# Designing a minibinder for a TM2 domain-containing protein

The target is a TM2 domain-containing protein from unclassified Bacteroidales, and the sequence used here may be one domain of it. Its binding site is a largely hydrophobic surface formed by helices and adjoining loops.

Target sequence: MRPELVQSFIMRYGECFDSATVIDVQNKISELDDSKFGILMTMNLQKPTIMLLIAILLGWERFFLDDIALGVIKVLTCYGIGIWWLVDIFTVTQRTYRHNYEKFNETLMFCR

Starting binder, 88 residues: SPYKKMLKFHKDVMDFHIDLFKKIGGDFGKKMVEIMVDFHKAALKIAKEEIEKMKDELDEDELAFLEAIYAHAKEILKDLEEALKELN

The two are predicted to dock like this:
Amino acid sequence: MRPELVQSFIMRYGECFDSATVIDVQNKISELDDSKFGILMTMNLQKPTIMLLIAILLGWERFFLDDIALGVIKVLTCYGIGIWWLVDIFTVTQRTYRHNYEKFNETLMFCR
Amino acid sequence: SPYKKMLKFHKDVMDFHIDLFKKIGGDFGKKMVEIMVDFHKAALKIAKEEIEKMKDELDEDELAFLEAIYAHAKEILKDLEEALKELN
């Protein structure tokens, strides 16, 4: 893929991946044909900073990260009396990176 | 808007938990509401600082969404403080 398309992808989605994963993503999309750019740019990834605020204010970030079963259990246990909520605040950024990388790999399967 | 429906459902869930702790009552019910109050106070303070730091980096829709969530959490805190007064 042309460097300017790779750069545009990274400008849009770079914050959605941790620094080591961004490098892997960049290498993988660089091997793709330019015709796959449109498909890649349709991804709905979650911004870690927005997920952090959802985790802090609502505690419902698991539903945005497709972790529905644990999200339901968390709510039904009254957020583990705050302990589960606190753990989730400290883990949400990494969980968001993992979610986004999984979505990228799913999208990449349609690009190969 | 799909996020407005989500926030309404979140409020219904929070109202359920508040009513549950009011029905339980006693020292346990009161303590649980106190924890929820303290939680939301801290969360609102942190979130206000974070939204302010990032607001020039957000588009208009993203900022409106975060401000709606913030206002929603303020409403939840108000309901929790009212419930705590009823339990005292």

Three binder helices meet the site. Helix 1 lies against target L58, W60, F64, V75 and C78. Helix 2 runs from target I81 and W85 past I56 and L57 to L53 and T49, while helix 3 covers target residues from K47 to L58.

Every structure here is a model, and every binding outcome is a prediction drawn from such models rather than a measurement. Each trial makes replacements in the working design, the best binder so far, and is judged against it.

1. What happens with I to W at position 35 and E to V at position 62? The pair is predicted to weaken binding greatly. Binder I35, on helix 2, only grazes target I81, whereas E62, on helix 3, rests against target I50 and forms a salt bridge with K47. Valine cannot keep that charge pairing, and tryptophan adds considerable bulk. The variant has no reliable modeled position, and either replacement could be responsible.

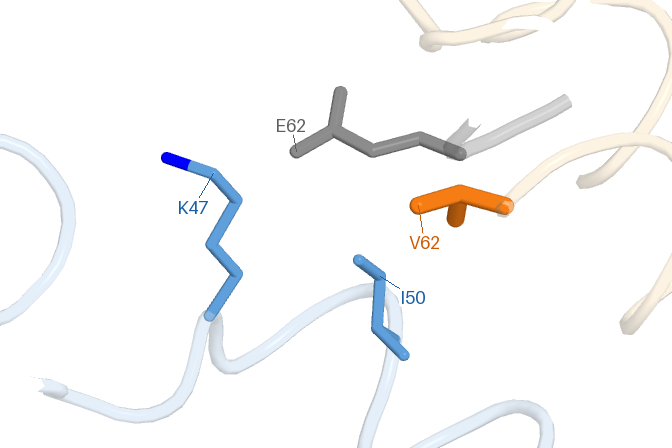
E to V at position 62 is shown beside target K47 and I50, with the old side chain gray, the new one orange and target residues blue. Throughout, dashed lines are the polar contacts of just the one model drawn; the text counts only contacts that most of the models share.

2. How does A to I at position 43 fare? It is expected to hurt badly. Binder A43, on helix 2, meets target I56 with just a methyl group. The isoleucine variant cannot be placed with confidence, which suggests that there is little room for a branched side chain here.

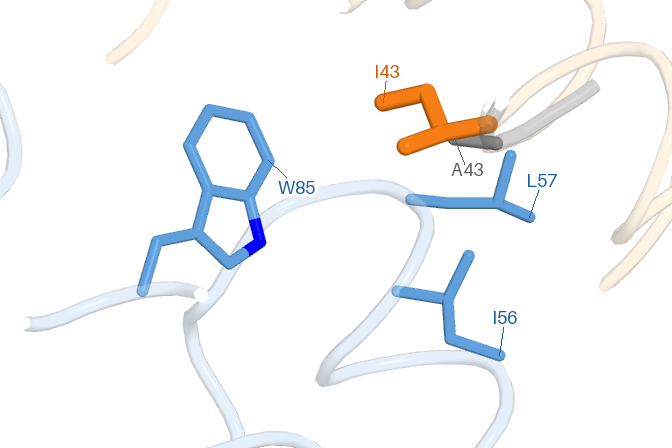
A to I at position 43 appears with target I56, L57 and W85.

3. What about F to L at position 39 with A to I at position 73? Together they are predicted to diminish binding. Binder F39, on helix 2, lies against target W85, and A73, on helix 3, touches target L57. The new contacts are uncertain, so losing the aromatic ring and enlarging the alanine both remain possible causes.

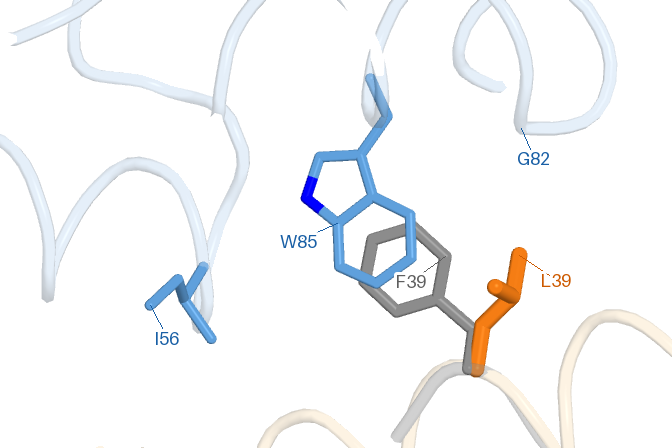
F to L at position 39 is drawn with target I56, G82 and W85.

4. What follows from E to Y at position 62 and H to F at position 72? These helix 3 replacements are predicted to be highly damaging. Binder H72 only brushes target L58, while E62 supplies the salt bridge to target K47. No dependable complex emerges. Loss of the negative charge would fit trial 1 too, although neither trial isolates it.

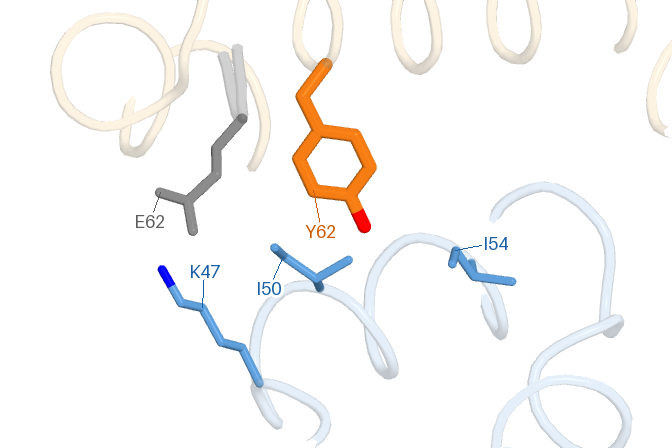
Target K47, I50 and I54 accompany E to Y at binder position 62.

5. What does F to M at position 39 do? It is predicted to strengthen binding, and M39 enters the working design. Where phenylalanine met target W85, methionine also reaches target Y79 and G82. Nearby, binder I35 gains contact with target I81, binder A43 with target W85, and binder I46 with target I56. A flexible hydrophobic chain may let helix 2 settle more closely than a rigid ring does.

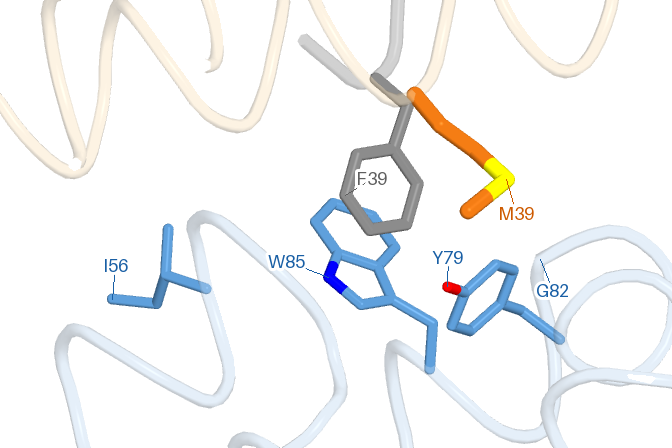
F to M at position 39 is shown with target I56, Y79, G82 and W85.

6. How does the design respond to H to F at position 17? The replacement is expected to hurt. Binder H17, on helix 1, touches target V75 and C78 and forms a hydrogen bond to the V75 backbone. Phenylalanine keeps both neighbors and adds target L76, but cannot make that bond. The extra hydrophobic contact apparently fails to compensate.

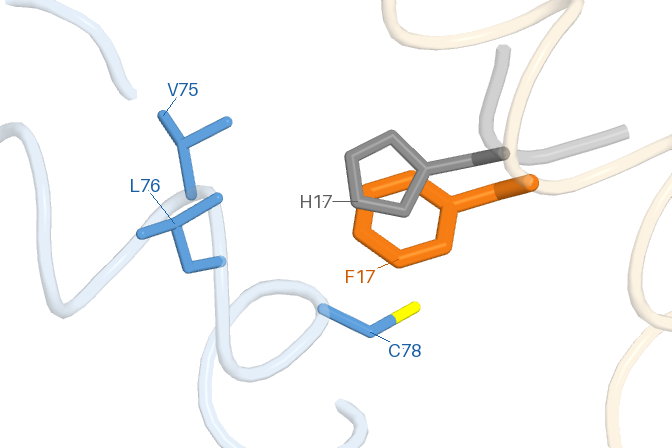
H to F at position 17 appears beside target V75, L76 and C78.

7. What comes of A to F at position 73? It is predicted to diminish binding sharply. In the working design, binder A73 only skims target L57, and with phenylalanine there is no trustworthy placement on the target. A light contact need not mean a large cavity, and the ring may simply not fit.

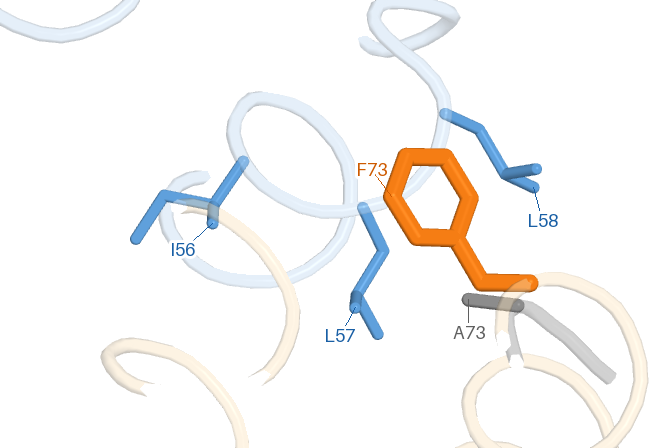
A to F at position 73 is drawn with target I56, L57 and L58.

8. What about L to F at position 44, on helix 2? This is predicted to be very damaging. Binder L44 hardly reaches target L57, while phenylalanine sits against it. Binder M6, E50 and A73 also gain contacts with target L58, L52 and L57, respectively. These gains do not explain the result, a reminder that more contact need not mean a better design.

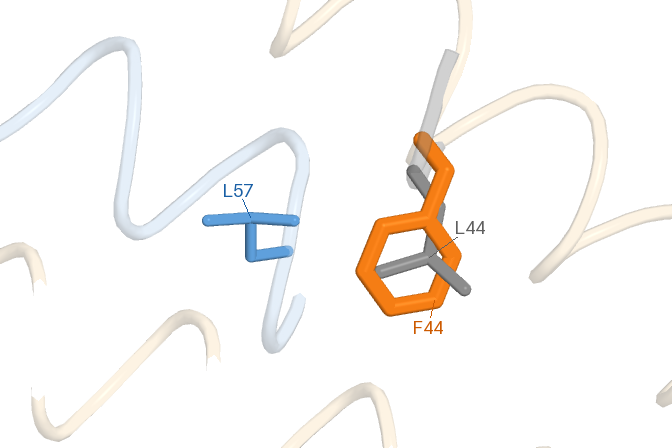
L to F at position 44 is shown next to target L57.

9. How does M to R at position 32 turn out? It is predicted to weaken binding greatly. Binder M32, on helix 2, rests on target C78 in the working design, and arginine meets target I81 instead. Further along the helix, binder M39, A43 and I46 lose their respective contacts with target Y79, W85 and I56. A charge beside this nonpolar loop patch may unsettle the helix's fit.

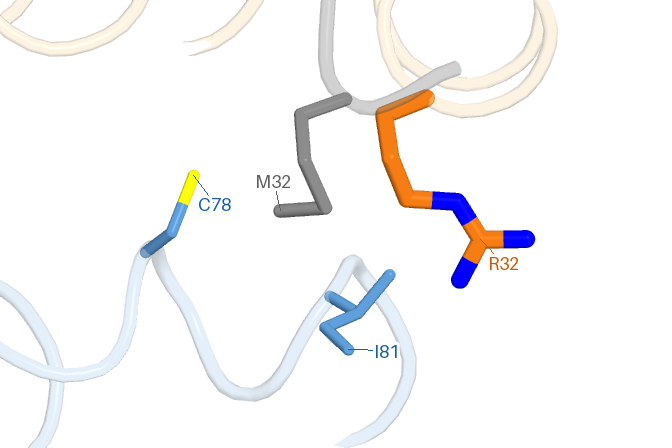
Target C78 and I81 are drawn with M to R at binder position 32.

10. What is the effect of A to L at position 73? It is expected to hurt severely. Alanine's glancing contact with target L57 gives way to a complex that cannot be modeled confidently. As with phenylalanine, the side chain probably extends too far, even though its chemistry suits a leucine neighbor.

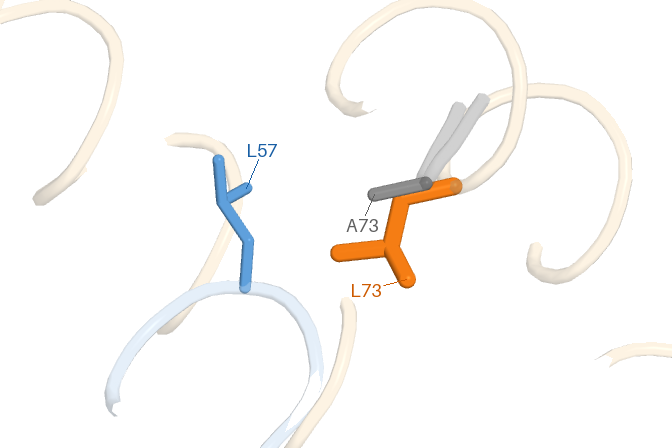
A to L at position 73 appears with target L57.

11. What happens with H to N at position 17? The replacement is predicted to be highly damaging. Histidine offers both a hydrogen bond to the target V75 backbone and a ring against V75 and C78, while the variant's contacts are unresolved. Asparagine can also donate hydrogen bonds, but may lack the reach or shape needed here.

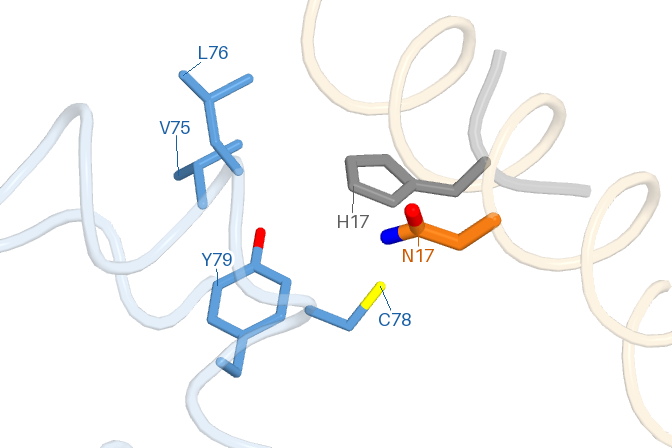
H to N at position 17 is shown with target V75, L76, C78 and Y79.

12. How does M to H at position 14, on helix 1, fare? It is predicted to boost binding, so H14 joins M39 in the working design. Both side chains merely graze target Y79. Elsewhere, binder H10 regains a hydrogen bond to the target L58 backbone, and binder A73 closes on target L57, both as in the starting model. Any benefit therefore seems indirect.

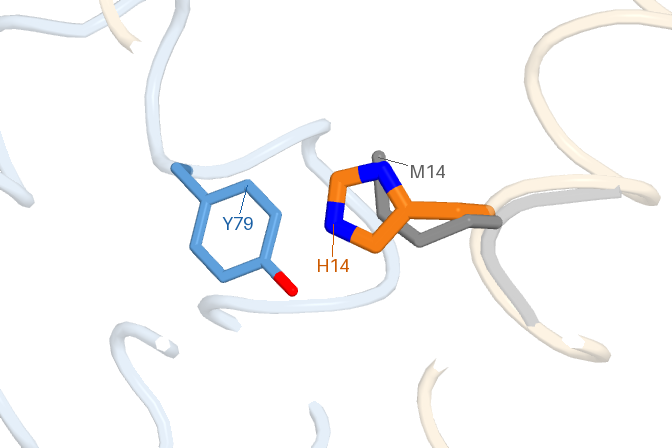
M to H at position 14 is drawn beside target Y79.

13. What does A to F at position 47 do? It is predicted to diminish binding steeply. Binder A47, on helix 2, sits against target L57, and the variant finds no convincing arrangement. Like A43 one turn away, this alanine may permit a close approach that a large side chain blocks.

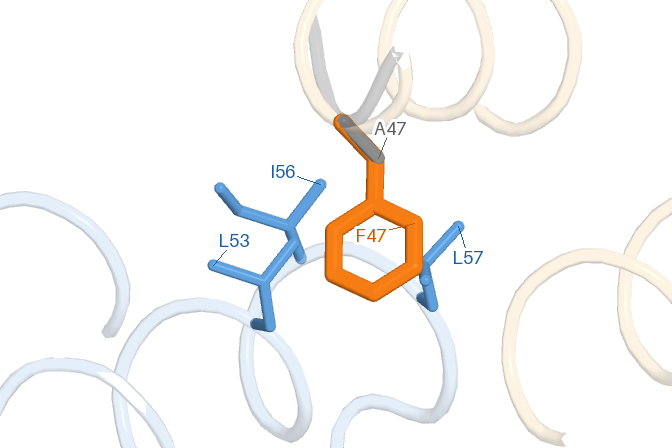
A to F at position 47 is overlaid on the earlier design's pose, with target L53, I56 and L57.

14. What follows from L to M at position 7 and I to T at position 69? The combination is expected to hurt greatly. On helix 1, methionine preserves leucine's contact with target L58. On helix 3, threonine keeps target L57 and L58 but loses I54. A smaller, polar residue plausibly suits this hydrophobic patch poorly, though position 7 may also contribute.

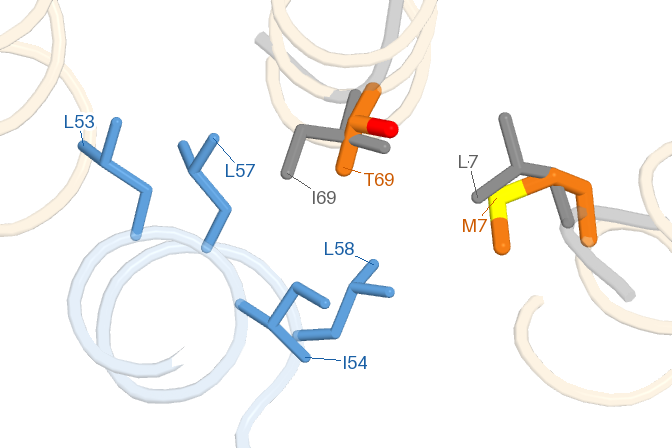
I to T at position 69 and L to M at position 7 appear with target L53, I54, L57 and L58.

15. What about H to V at position 17 with H to S at position 72? They are predicted to weaken binding markedly. Valine's side chain cannot reproduce binder H17's hydrogen bond to the target V75 backbone, and serine replaces a histidine that only skirts target L58. The new geometry is uncertain. Earlier trials point toward position 17, without clearing position 72.

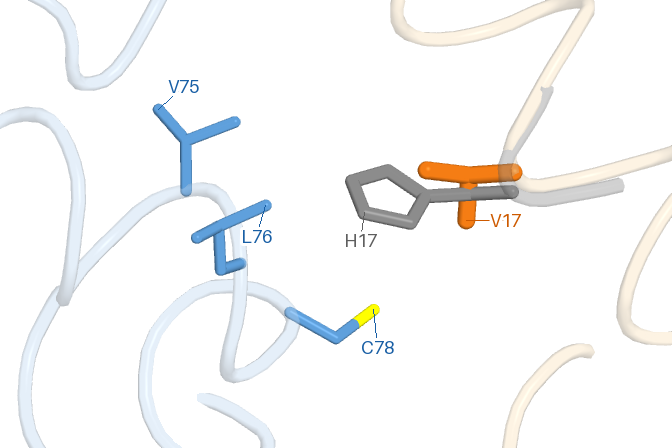
H to V at position 17 is superimposed on the earlier design's pose, with target V75, L76 and C78.

16. What comes of L to I at position 7 and H to F at position 10? This helix 1 pair is predicted to be severely damaging. Both original residues contact target L58, and binder H10 also bonds to its backbone and leans on target W60. The variant cannot be positioned reliably. Altered branching, loss of the polar ring, or both could be the cause.

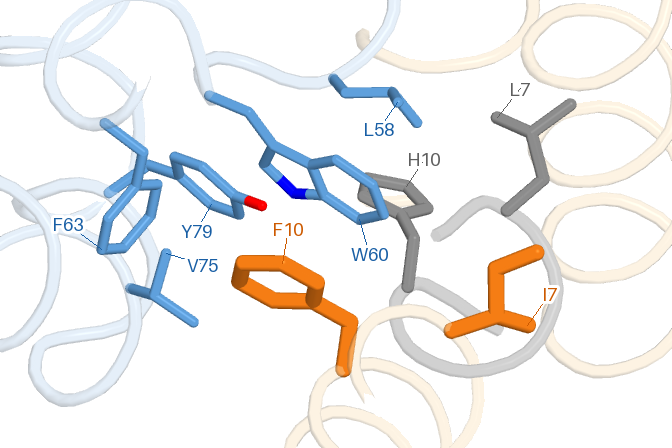
H to F at position 10 and L to I at position 7 are shown with target L58, W60, F63, V75 and Y79.

17. How does H to R at position 14 turn out? It is predicted to be tolerated, with essentially no change, and the working design keeps H14. Histidine scarcely meets target Y79, whereas arginine lies against it and forms hydrogen bonds to both Y79 and the target L58 backbone. The cost of ordering a long, charged side chain and stripping away its water may cancel these gains.

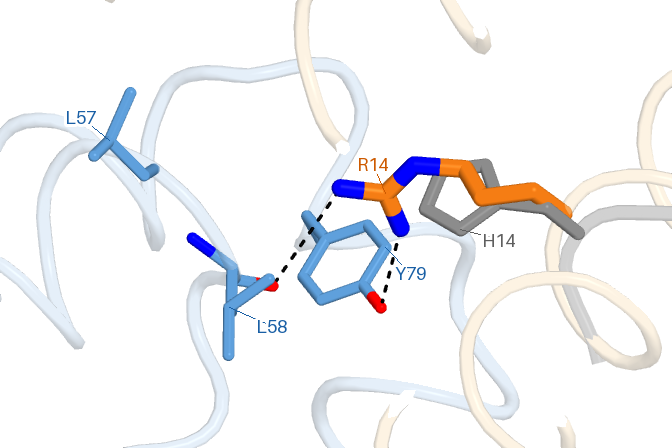
Target L57, L58 and Y79 accompany H to R at binder position 14.

18. What is the effect of A to V at position 43? It is expected to hurt badly. Valine retains alanine's contacts with target I56 and W85, and binder H40 gains contact with W85, so the contacts alone offer no explanation. Taken with isoleucine in trial 2, the result suggests crowding, or a helix that favors alanine over residues branched near the backbone.

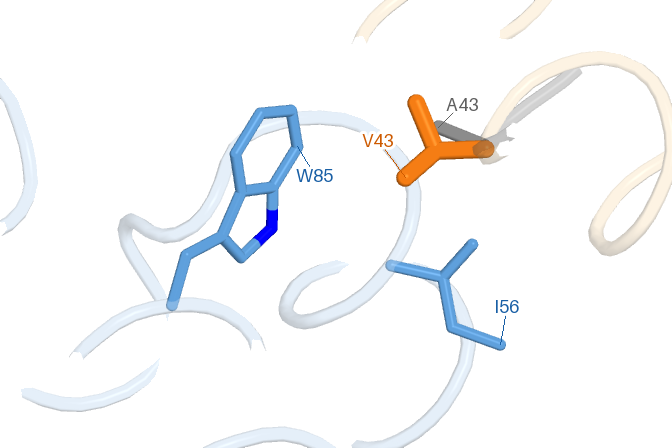
A to V at position 43 is drawn with target I56 and W85.

19. What happens with I to N at position 35 and A to V at position 73? The pair is predicted to be advantageous, and both enter the working design. Where isoleucine brushed target I81, asparagine rests against it and forms a hydrogen bond to its backbone. Valine keeps alanine's contact with target L57, perhaps being compact enough to fit where larger residues may not. Binder E57 gains a backbone hydrogen bond with target K47, while binder H10 loses its bond to target L58 and binder M39 leaves target G82. Neither replacement can be credited alone.

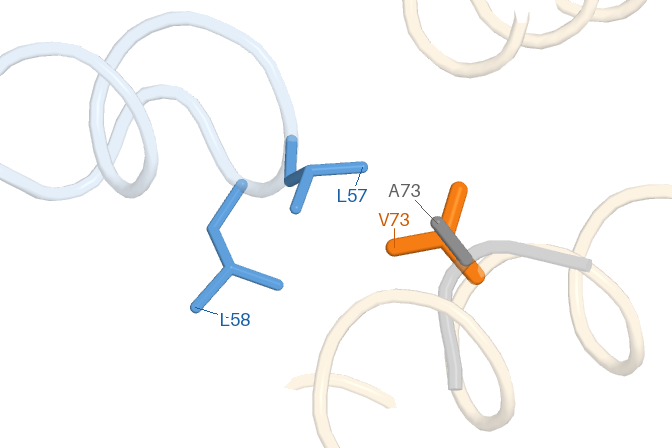
A to V at position 73 appears beside target L57 and L58.

The best design overall is that of trial 19, carrying M to H at position 14, I to N at position 35, F to M at position 39 and A to V at position 73. Together these are predicted to strengthen binding greatly over the start, and the interface is modeled with confidence.

Final sequence: SPYKKMLKFHKDVHDFHIDLFKKIGGDFGKKMVENMVDMHKAALKIAKEEIEKMKDELDEDELAFLEAIYAHVKEILKDLEEALKELN

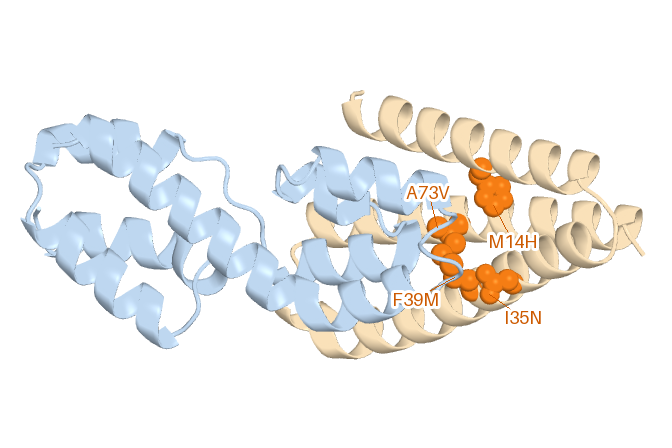
The whole final complex shows the target in pale blue and the binder in pale orange, with side chains that differ from the start as orange spheres.

Against this target, the predictions favor a closely fitted hydrophobic face. Binder M6, L7, F9 and H10 cover target L58, W60 and F64, while binder F21 and M32 meet the target loop at C78 and I81. Binder I46, I51, M54, F65, L66 and I69 line the target helix from T49 to L58. Flexible methionine is favored at position 39, beside target Y79 and W85. Small residues suit the spots facing target I56 and L57: alanine at 43 and 47, and alanine or valine at 73.

The favored polar residues mostly have specific partners. Binder H17 bonds to the target V75 backbone, binder N35 bonds to the target I81 backbone, and binder E62 pairs with target K47, although the evidence for N35 and E62 comes only from paired replacements. Position 14 accepts histidine or arginine.

The predictions argue against enlarging positions 43 and 47, or placing phenylalanine at 44, leucine or phenylalanine at 73, or arginine at 32. They also favor keeping H17 and, less certainly, H10 and I69, and they give no reason to choose a side chain merely because it touches more of the target.